The starting design was a 121-residue nanobody that lay against the strands and adjoining loops of its target, an FHA domain-containing protein from Corallincola. All structures and outcomes described here are predictions from a structural model, plausible but untested by experiment.

Target sequence: MAIRAYSIGRSAHNDIVVNDASVSGRHAELVQAADGRLYLSDCQSTNGSFVDNNGQWQPLVQSFIEPQQTLRLGNITITAQQLLQQLNGSGPKRHPGTGEVYS

Starting nanobody: QVQLVESGGGLVQAGGSLRLSCAASGYTSSYVSFGWFRQAPGKEREGVAAMFVAEGEILYADSVKGRFTISRDKGKNTVYLQMDSLKPEDTATYYCAAQFLRGGKVTPLQWGQGTQVTVSS

A model of the two together, with the target as the first chain:
């Protein structure tokens, strides 16, 4: 299994597009390790990235996270598993950085 | 601001070795993460090795475990990939990538321009 890096943001140039005004054009980086571990880093986003900790949002700068862990990117609540599902299913088409994917 | 420049690629026979270097130019305080990715024509870019500095974690792709070693020069902004027991399927353009801490915040992934590795049978 290879290591994969995905950019996340509002811009269509990201590997994972989160099309919401509260999400920065290039908001975060998600690295998927060969063993399945996920590393998320907030990339100087305007409105921040957060992880839910017992019902409270904690700011995230950089950390390993669990796939089912609830995140907030700007004002968008989503899990890392949901973000990755955009890459494995009938998700949006994308290209630069990590290559082109069409369904 | 920061530029990453790879070197050390070339043509090598199967079973041989190469050492890739990645120099960071520009003034930065420290790596948050760094890694090596590769891309062959017609294939997706894939990460082969990564290091997450604060966590002290080193990760390898299954295809290179035991053959490739990621490292860095302590005190310099230079990272390395030692590639041993090279196979023709390792032929690709190799890119270094890194994130830096800048003003207490993490940069997006910064990418080098790539260096070609060709392994002949």
């Amino acid at each position: 299994m290879a290591i994969r890096a995905y950019s996340i943001g509002r811009s269509a140039h990201n590997d994972i597009v989160v099309n919401d005004a509260s999400v920065s054009g290039r908001h975060a980086e998600l690295v998927q390790a060969a063993d399945g571990r996920l590393y998320l880093s907030d990339c100087q986003s305007t409105n921040g990235s957060f992880v839910d900790n017992n019902g409270q949002w904690q700011p995230l700068v950089q950390s390993f996270i669990e796939p089912q862990q609830t995140l907030r990117l700007g004002n968008i609540t989503i899990t890392a598993q949901q973000l990755l599902q955009q890459l494995n299913g009938s998700g949006p088409k994308r290209h630069p950085g990590t290559g082109e994917v069409y369904s | 601001q920061v530029q990453l420049v790879e070197s050390g690629g070339g043509l090598v026979q199967a079973g041989g070795s190469l050492r890739l270097s990645c120099a960071a130019s520009g003034y930065t305080s420290s790596y948050v993460s760094f890694g090596w990715f590769r891309q062959a024509p017609g294939k997706e870019r894939e990460g082969v090795a990564a290091m997450f500095v604060a966590e002290g974690e080193i990760l390898y792709a299954d295809s290179v475990k035991g053959r490739f070693t990621i490292s860095r020069d302590k005190g310099k902004n230079t990272v390395y990939l030692q590639m041993d027991s090279l196979k023709p399927e390792d032929t690709a353009t190799y890119y270094c990538a890194a994130q830096f801490l800048r003003g207490g915040k993490v940069t997006p992934l910064q990418w080098g321009q790539g260096t070609q590795v060709t392994v002949s049978s």

Numbering runs sequentially along each chain, without an antibody scheme. The binder's framework held the target's N-terminal segment, with Gly47 and Asp62 forming backbone hydrogen bonds to target Ile3 and Met1. Its CDR2 loop covered a hydrophobic patch of target Val31, Tyr39 and Phe64, while CDR3 met a more polar surface around target Arg26, Glu29, Ser41 and Gln44. Each candidate was made by mutating the template, meaning the best binder so far.

The first candidate changed valine 32 to leucine, alanine 50 to proline, glycine 104 to tyrosine and proline 108 to glutamine. Pro108 had rested against target Arg26 and Cys43, while the others made only glancing contact. Together the mutations were predicted to disfavor binding strongly. No reliable pose emerged, although moving prolines into and out of loops may have disturbed their shape.

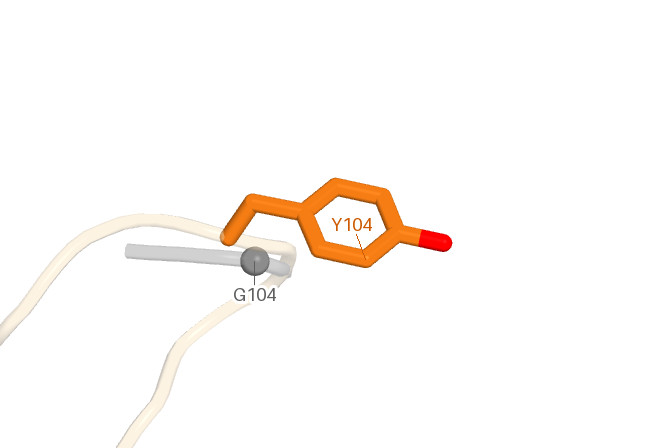
Glycine 104 to tyrosine is overlaid on the template's pose, with old in gray and new in orange; target residues, blue in these close-ups, are too distant to appear here. The close-ups each come from a single predicted structure, whose polar contacts are dashed; some don't hold up in repeat predictions, and the text doesn't count them.

The next changed phenylalanine 52 to tyrosine and proline 108 to threonine. Phe52 had covered the hydrophobic patch, and Pro108 had met target Arg26 and Cys43. Judged against the template, the predicted hold was far looser. The complex could not be modelled with confidence, so neither mutation could be singled out.

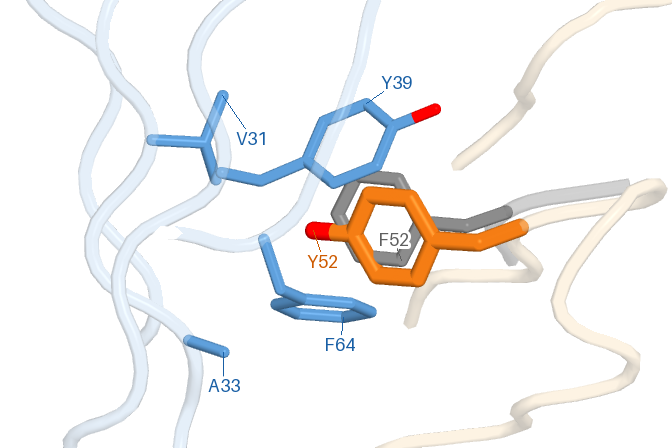
Phenylalanine 52 to tyrosine is shown with target Val31, Ala33, Tyr39 and Phe64.

Phenylalanine 52 to alanine was then paired with glutamine 99 to threonine, replacing the ring on the patch and a hydrogen-bond partner of target Ser41. The computed verdict was strongly destabilizing for binding. There was no dependable pose, but both shorter side chains may have fallen short of their partners.

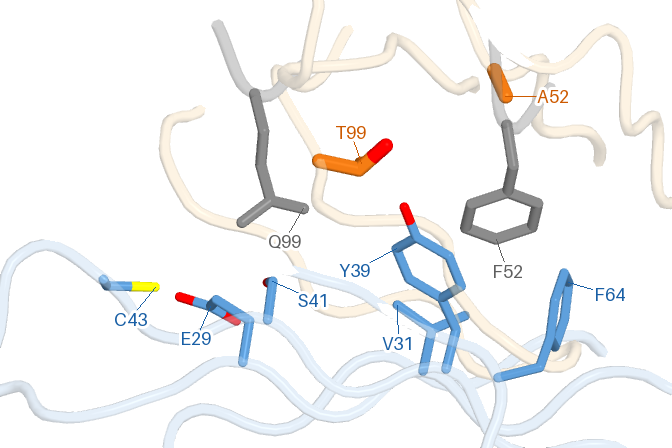
Phenylalanine 52 to alanine and glutamine 99 to threonine are overlaid on the template's pose near target Val31, Tyr39, Ser41 and Phe64.

Another candidate combined phenylalanine 52 to aspartate, glutamate 55 to tyrosine, glutamine 99 to threonine and proline 108 to histidine. Beside Phe52, Glu55 had lain against target Tyr39 and Phe64 and hydrogen-bonded to the tyrosine. This set was expected to weigh heavily against binding. Its placement was uncertain, and a charge on the hydrophobic patch was one plausible cause.

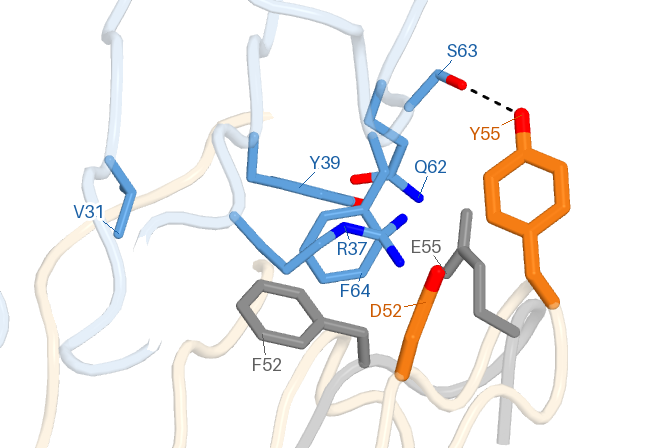
Glutamate 55 to tyrosine and phenylalanine 52 to aspartate appear with target Val31, Arg37, Tyr39 and Phe64.

Within CDR3 came arginine 102 to leucine, glycine 104 to methionine, proline 108 to glutamate and leucine 109 to lysine. The first two positions had grazed target Gln44 and Val61. Next to Pro108, Leu109 had leaned on target Glu29, its backbone hydrogen-bonding to that residue and Arg26. The modelled grip was much weaker than the template's. Lys109 formed a salt bridge with target Glu29, but the backbone bonds disappeared and Glu108 lacked the contact with target Cys43. The new charge pair apparently could not repay these losses.

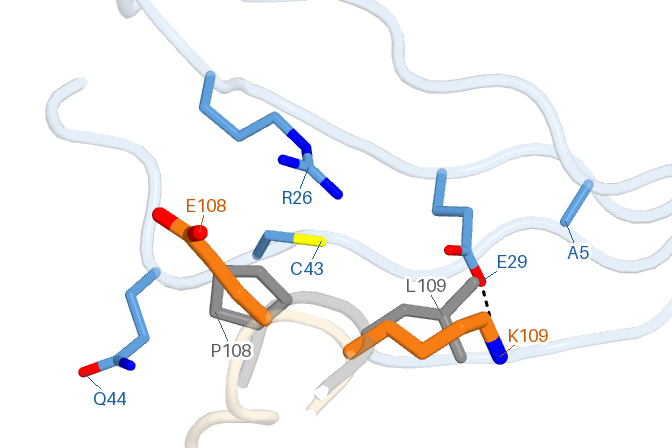
Leucine 109 to lysine and proline 108 to glutamate appear with target Arg26, Glu29 and Cys43.

The sixth candidate changed valine 32 to phenylalanine, glutamate 55 to isoleucine, valine 106 to aspartate and leucine 109 to arginine. The first three sat around target Tyr39 and Gln62, and the fourth at target Glu29. The combination was predicted to destabilize the complex severely. With no trustworthy pose, contacts could not explain why.

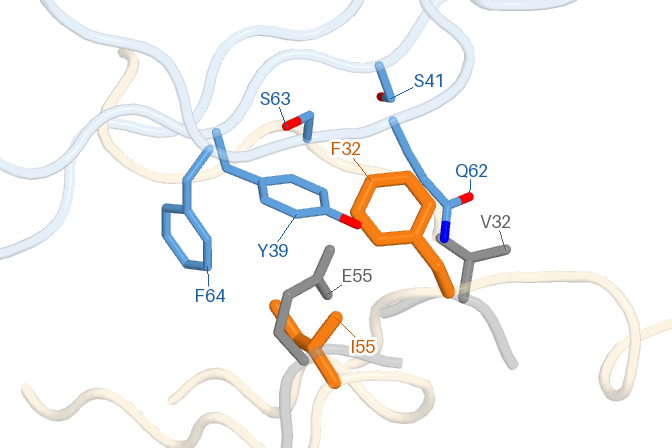
Glutamate 55 to isoleucine and valine 32 to phenylalanine are overlaid on the template's pose near target Tyr39, Gln62 and Phe64.

Next came alanine 50 to valine, phenylalanine 52 to lysine, glutamine 99 to tyrosine and threonine 107 to leucine. Phe52 and Gln99 had engaged the patch and target Ser41, whereas Ala50 and Thr107 only skimmed the surface. These mutations strongly disfavored predicted binding. No clear pose was found, though lysine would probably suit the nonpolar patch poorly.

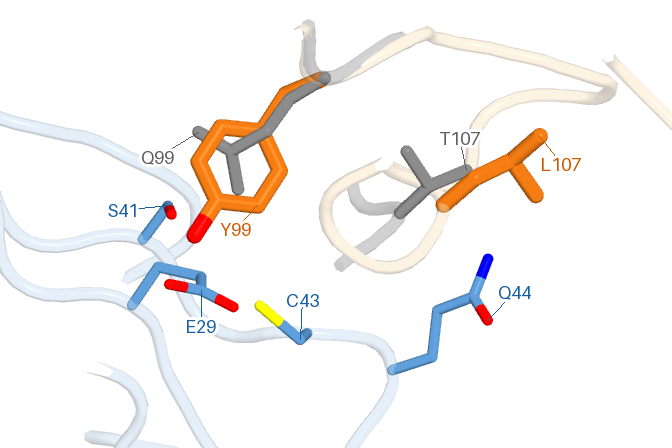
Glutamine 99 to tyrosine and threonine 107 to leucine are overlaid on the template's pose near target Glu29, Ser41, Cys43 and Gln44.

Phenylalanine 52 to tyrosine returned alongside leucine 109 to methionine, altering the residues on the patch and at target Glu29. Compared with the template, the computed hold was looser. Tyr52 still touched target Tyr39 and Phe64 but not Val31, and Met109 met target Ala5 and Glu29 without the earlier backbone hydrogen bonds. The added hydroxyl or the missing bonds may have been responsible.

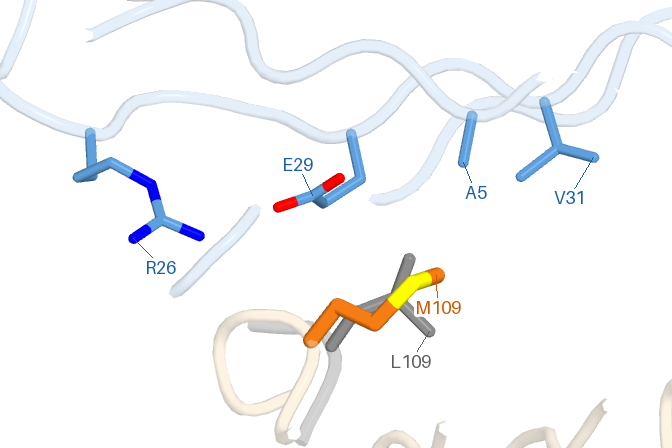
Leucine 109 to methionine is shown with target Ala5, Arg26, Glu29 and Val31.

The ninth candidate changed alanine 50 to glycine and leucine 109 to aspartate. Ala50 had brushed target Ile3, and Leu109 had engaged target Arg26 and Glu29. The prediction was a large destabilization of binding. The pose was unresolved, but repulsion between the aspartate and target Glu29 was a reasonable suspicion.

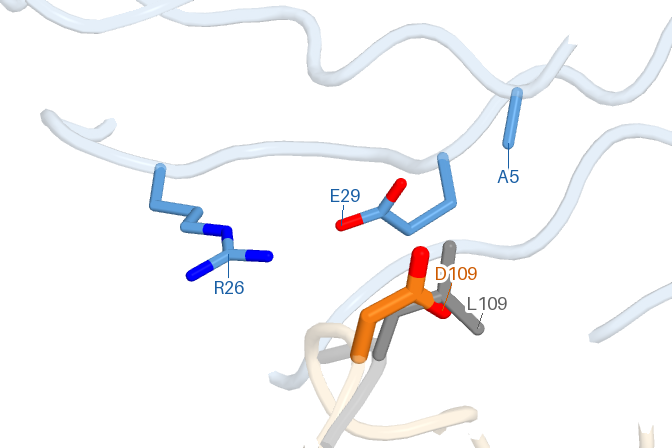
Leucine 109 to aspartate is overlaid on the template's pose near target Ala5, Arg26 and Glu29.

Valine 32 to serine was then combined with glutamate 55 to valine. Val32 had grazed target Tyr39 and Gln62, while Glu55 had contacted target Tyr39 and Phe64. The pair was predicted to favor binding, and this candidate became the template. Ser32 hydrogen-bonded to target Gln62, and Val55 kept both aromatic contacts without glutamate's hydrogen bond, although binder Phe52 lost touch with target Phe64. Either mutation may have helped by matching its surroundings, polar beside the amide and nonpolar beside the rings.

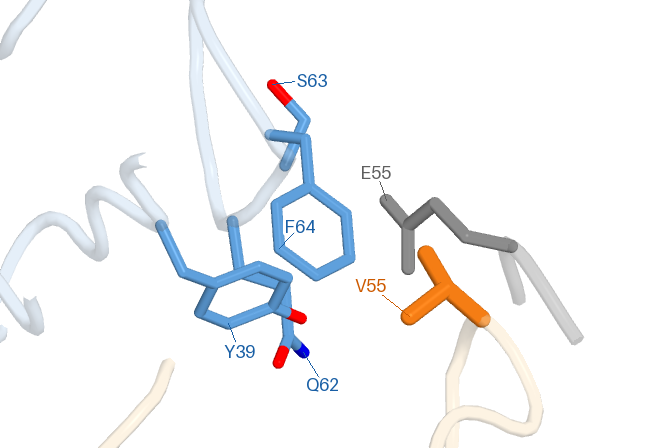
Glutamate 55 to valine is shown with target Tyr39, Gln62 and Phe64.

On this template came leucine 59 to isoleucine and leucine 109 to methionine, at positions touching target Ala33 and Glu29, respectively. The predicted hold was firmer, and both mutations were carried forward. Ile59 additionally reached target Ile3, while Met109 lay against target Ala5 and Glu29, this time with backbone hydrogen bonds to Arg26 and Glu29. Binder Phe52 regained target Phe64, and binder Gln99 settled against target Glu29. Broader packing probably contributed, though neither mutation was tested alone.

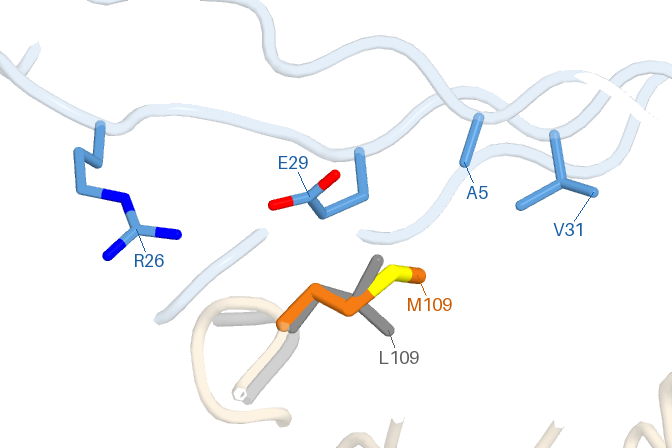
Leucine 109 to methionine appears among target Ala5, Arg26, Glu29 and Val31.

The twelfth candidate changed threonine 107 to histidine and methionine 109 to valine. Thr107 had lightly touched target Cys43 and Gln44, and Met109 had spanned target Ala5 and Glu29. The change was computed to be highly destabilizing for binding. No convincing pose remained; perhaps the short, branched valine fitted poorly, or histidine crowded the loop.

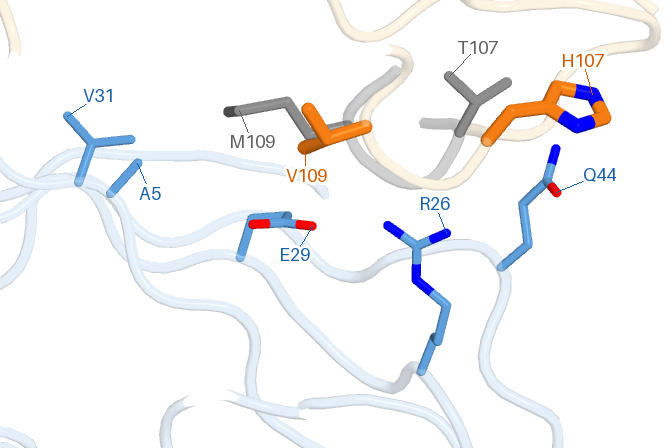
Methionine 109 to valine and threonine 107 to histidine are overlaid on the template's pose near target Ala5, Arg26, Glu29 and Gln44.

Another combined phenylalanine 52 to tryptophan, glutamine 99 to isoleucine, lysine 105 to asparagine and valine 106 to serine. Phe52 had covered the patch, and the other three had engaged target Glu29, Ser41, Gln44 and Gln62 among them. The mutations greatly disfavored modelled binding. The arrangement was uncertain, but isoleucine cannot make glutamine's side-chain hydrogen bond, and tryptophan may have been too bulky.

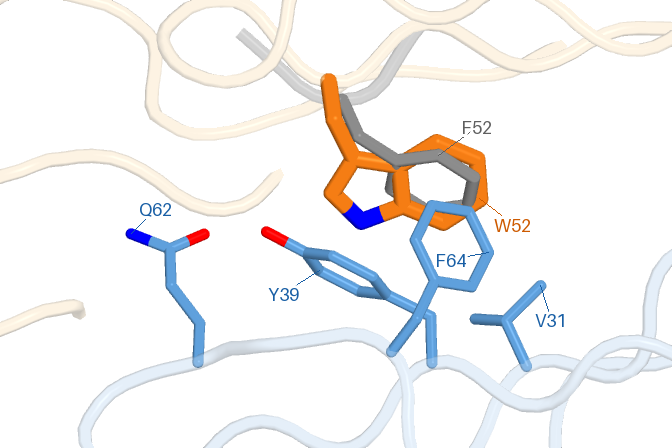
Phenylalanine 52 to tryptophan is overlaid on the template's pose near target Val31, Tyr39, Gln62 and Phe64.

Phenylalanine 52 to tryptophan, on the patch, was also tried with isoleucine 59 to leucine, leucine 101 to phenylalanine and valine 106 to isoleucine. Ile59 had touched target Ile3 and Ala33, while Val106 and, faintly, Leu101 had met target Gln62. Relative to the template, the expected hold was far looser. Ile106 added target Val61, but Trp52 lost target Phe64, Leu59 lost target Ile3, and Phe101 found no steady partner. Binder Ala54 also parted from target Gln62, suggesting that the larger ring may have displaced CDR2.

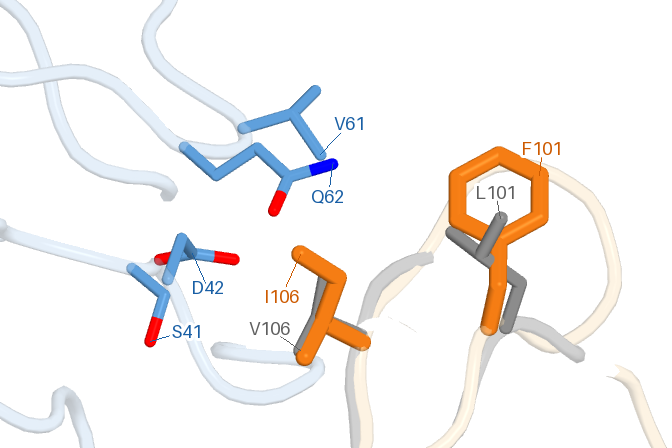
Valine 106 to isoleucine and leucine 101 to phenylalanine appear with target Ser41, Asp42, Val61 and Gln62.

The following candidate changed serine 33 to threonine, phenylalanine 52 to leucine, alanine 54 to leucine and isoleucine 59 to leucine. Ser33 had lacked a stable contact, while the others had touched the patch, target Gln62, and target Ile3 and Ala33, respectively. The computed verdict was stabilizing for binding, and all four entered the template. Thr33 and binder Gln99 now hydrogen-bonded to target Gln62 in place of binder Ser32, with Leu54 resting against the same glutamine. Leu52 touched target Tyr39 and Phe64, and Leu59 kept its predecessor's partners. A better fit around target Gln62 may have outweighed the packing lost at target Val31, Ala5 and Glu29.

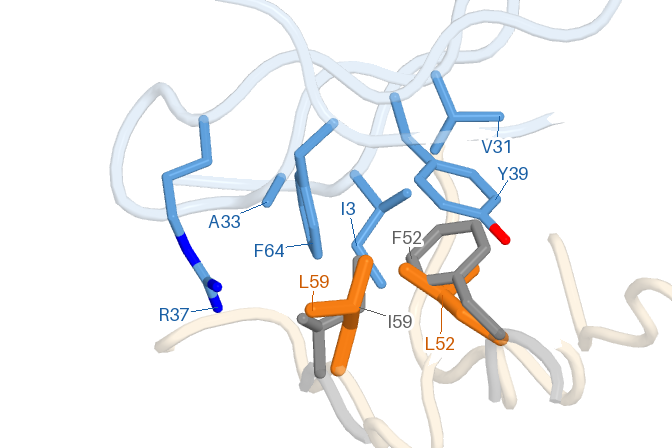
Isoleucine 59 to leucine and phenylalanine 52 to leucine appear with target Ile3, Val31, Ala33, Tyr39 and Phe64.

Threonine 33 to isoleucine was then paired with leucine 52 to phenylalanine. Thr33 had bonded to target Gln62, and Leu52 had lain against target Tyr39 and Phe64. The pair was predicted to disfavor binding. Ile33 touched target Tyr39, Phe52 recovered target Val31, and binder Ser32 resumed its bond to target Gln62. However, binder Leu59 lost target Ile3 and Ala33, and binder Glu57 lost target Phe64. Those losses, or removal of the threonine hydroxyl, may account for the decline.

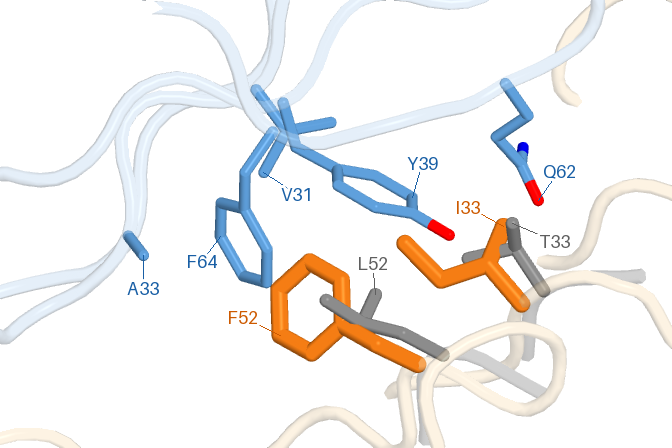
Leucine 52 to phenylalanine and threonine 33 to isoleucine appear with target Val31, Tyr39, Gln62 and Phe64.

The best design overall was therefore the fifteenth candidate, which differed from the start in carrying Ser32, Thr33, Leu52, Leu54, Val55 and Met109. Its interface was modelled with confidence, and its predicted binding was far better than the starting design's.

Final nanobody: QVQLVESGGGLVQAGGSLRLSCAASGYTSSYSTFGWFRQAPGKEREGVAAMLVLVGEILYADSVKGRFTISRDKGKNTVYLQMDSLKPEDTATYYCAAQFLRGGKVTPMQWGQGTQVTVSS

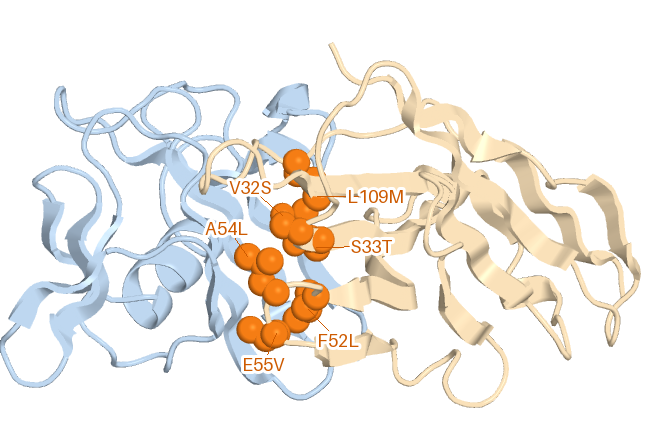
The final complex is shown with the target in pale blue, the binder in pale orange and the side chains that differ from the start as orange spheres.

For this target, the predictions favored moderately sized nonpolar side chains at binder positions 52 and 55 against target Tyr39 and Phe64, flanked by binder Glu57 in a salt bridge with target Arg37 and by leucine or isoleucine at position 59. Around target Gln62, they favored hydrogen bonds from binder Thr33 and Gln99, the latter also reaching target Ser41, and packing from binder Leu54 and Val106. They also favored keeping binder Pro108, with methionine or leucine at 109 and its backbone bonded to target Arg26. The framework carried the contact with the target's N terminus but was never varied there. Candidates with a charged, tiny or larger aromatic residue at 52, a charge or valine at 109, or any tested replacement of Gln99 or Pro108 all had poorer predicted binding. Those are the choices to avoid, bearing in mind that every mutation was judged in combination with others.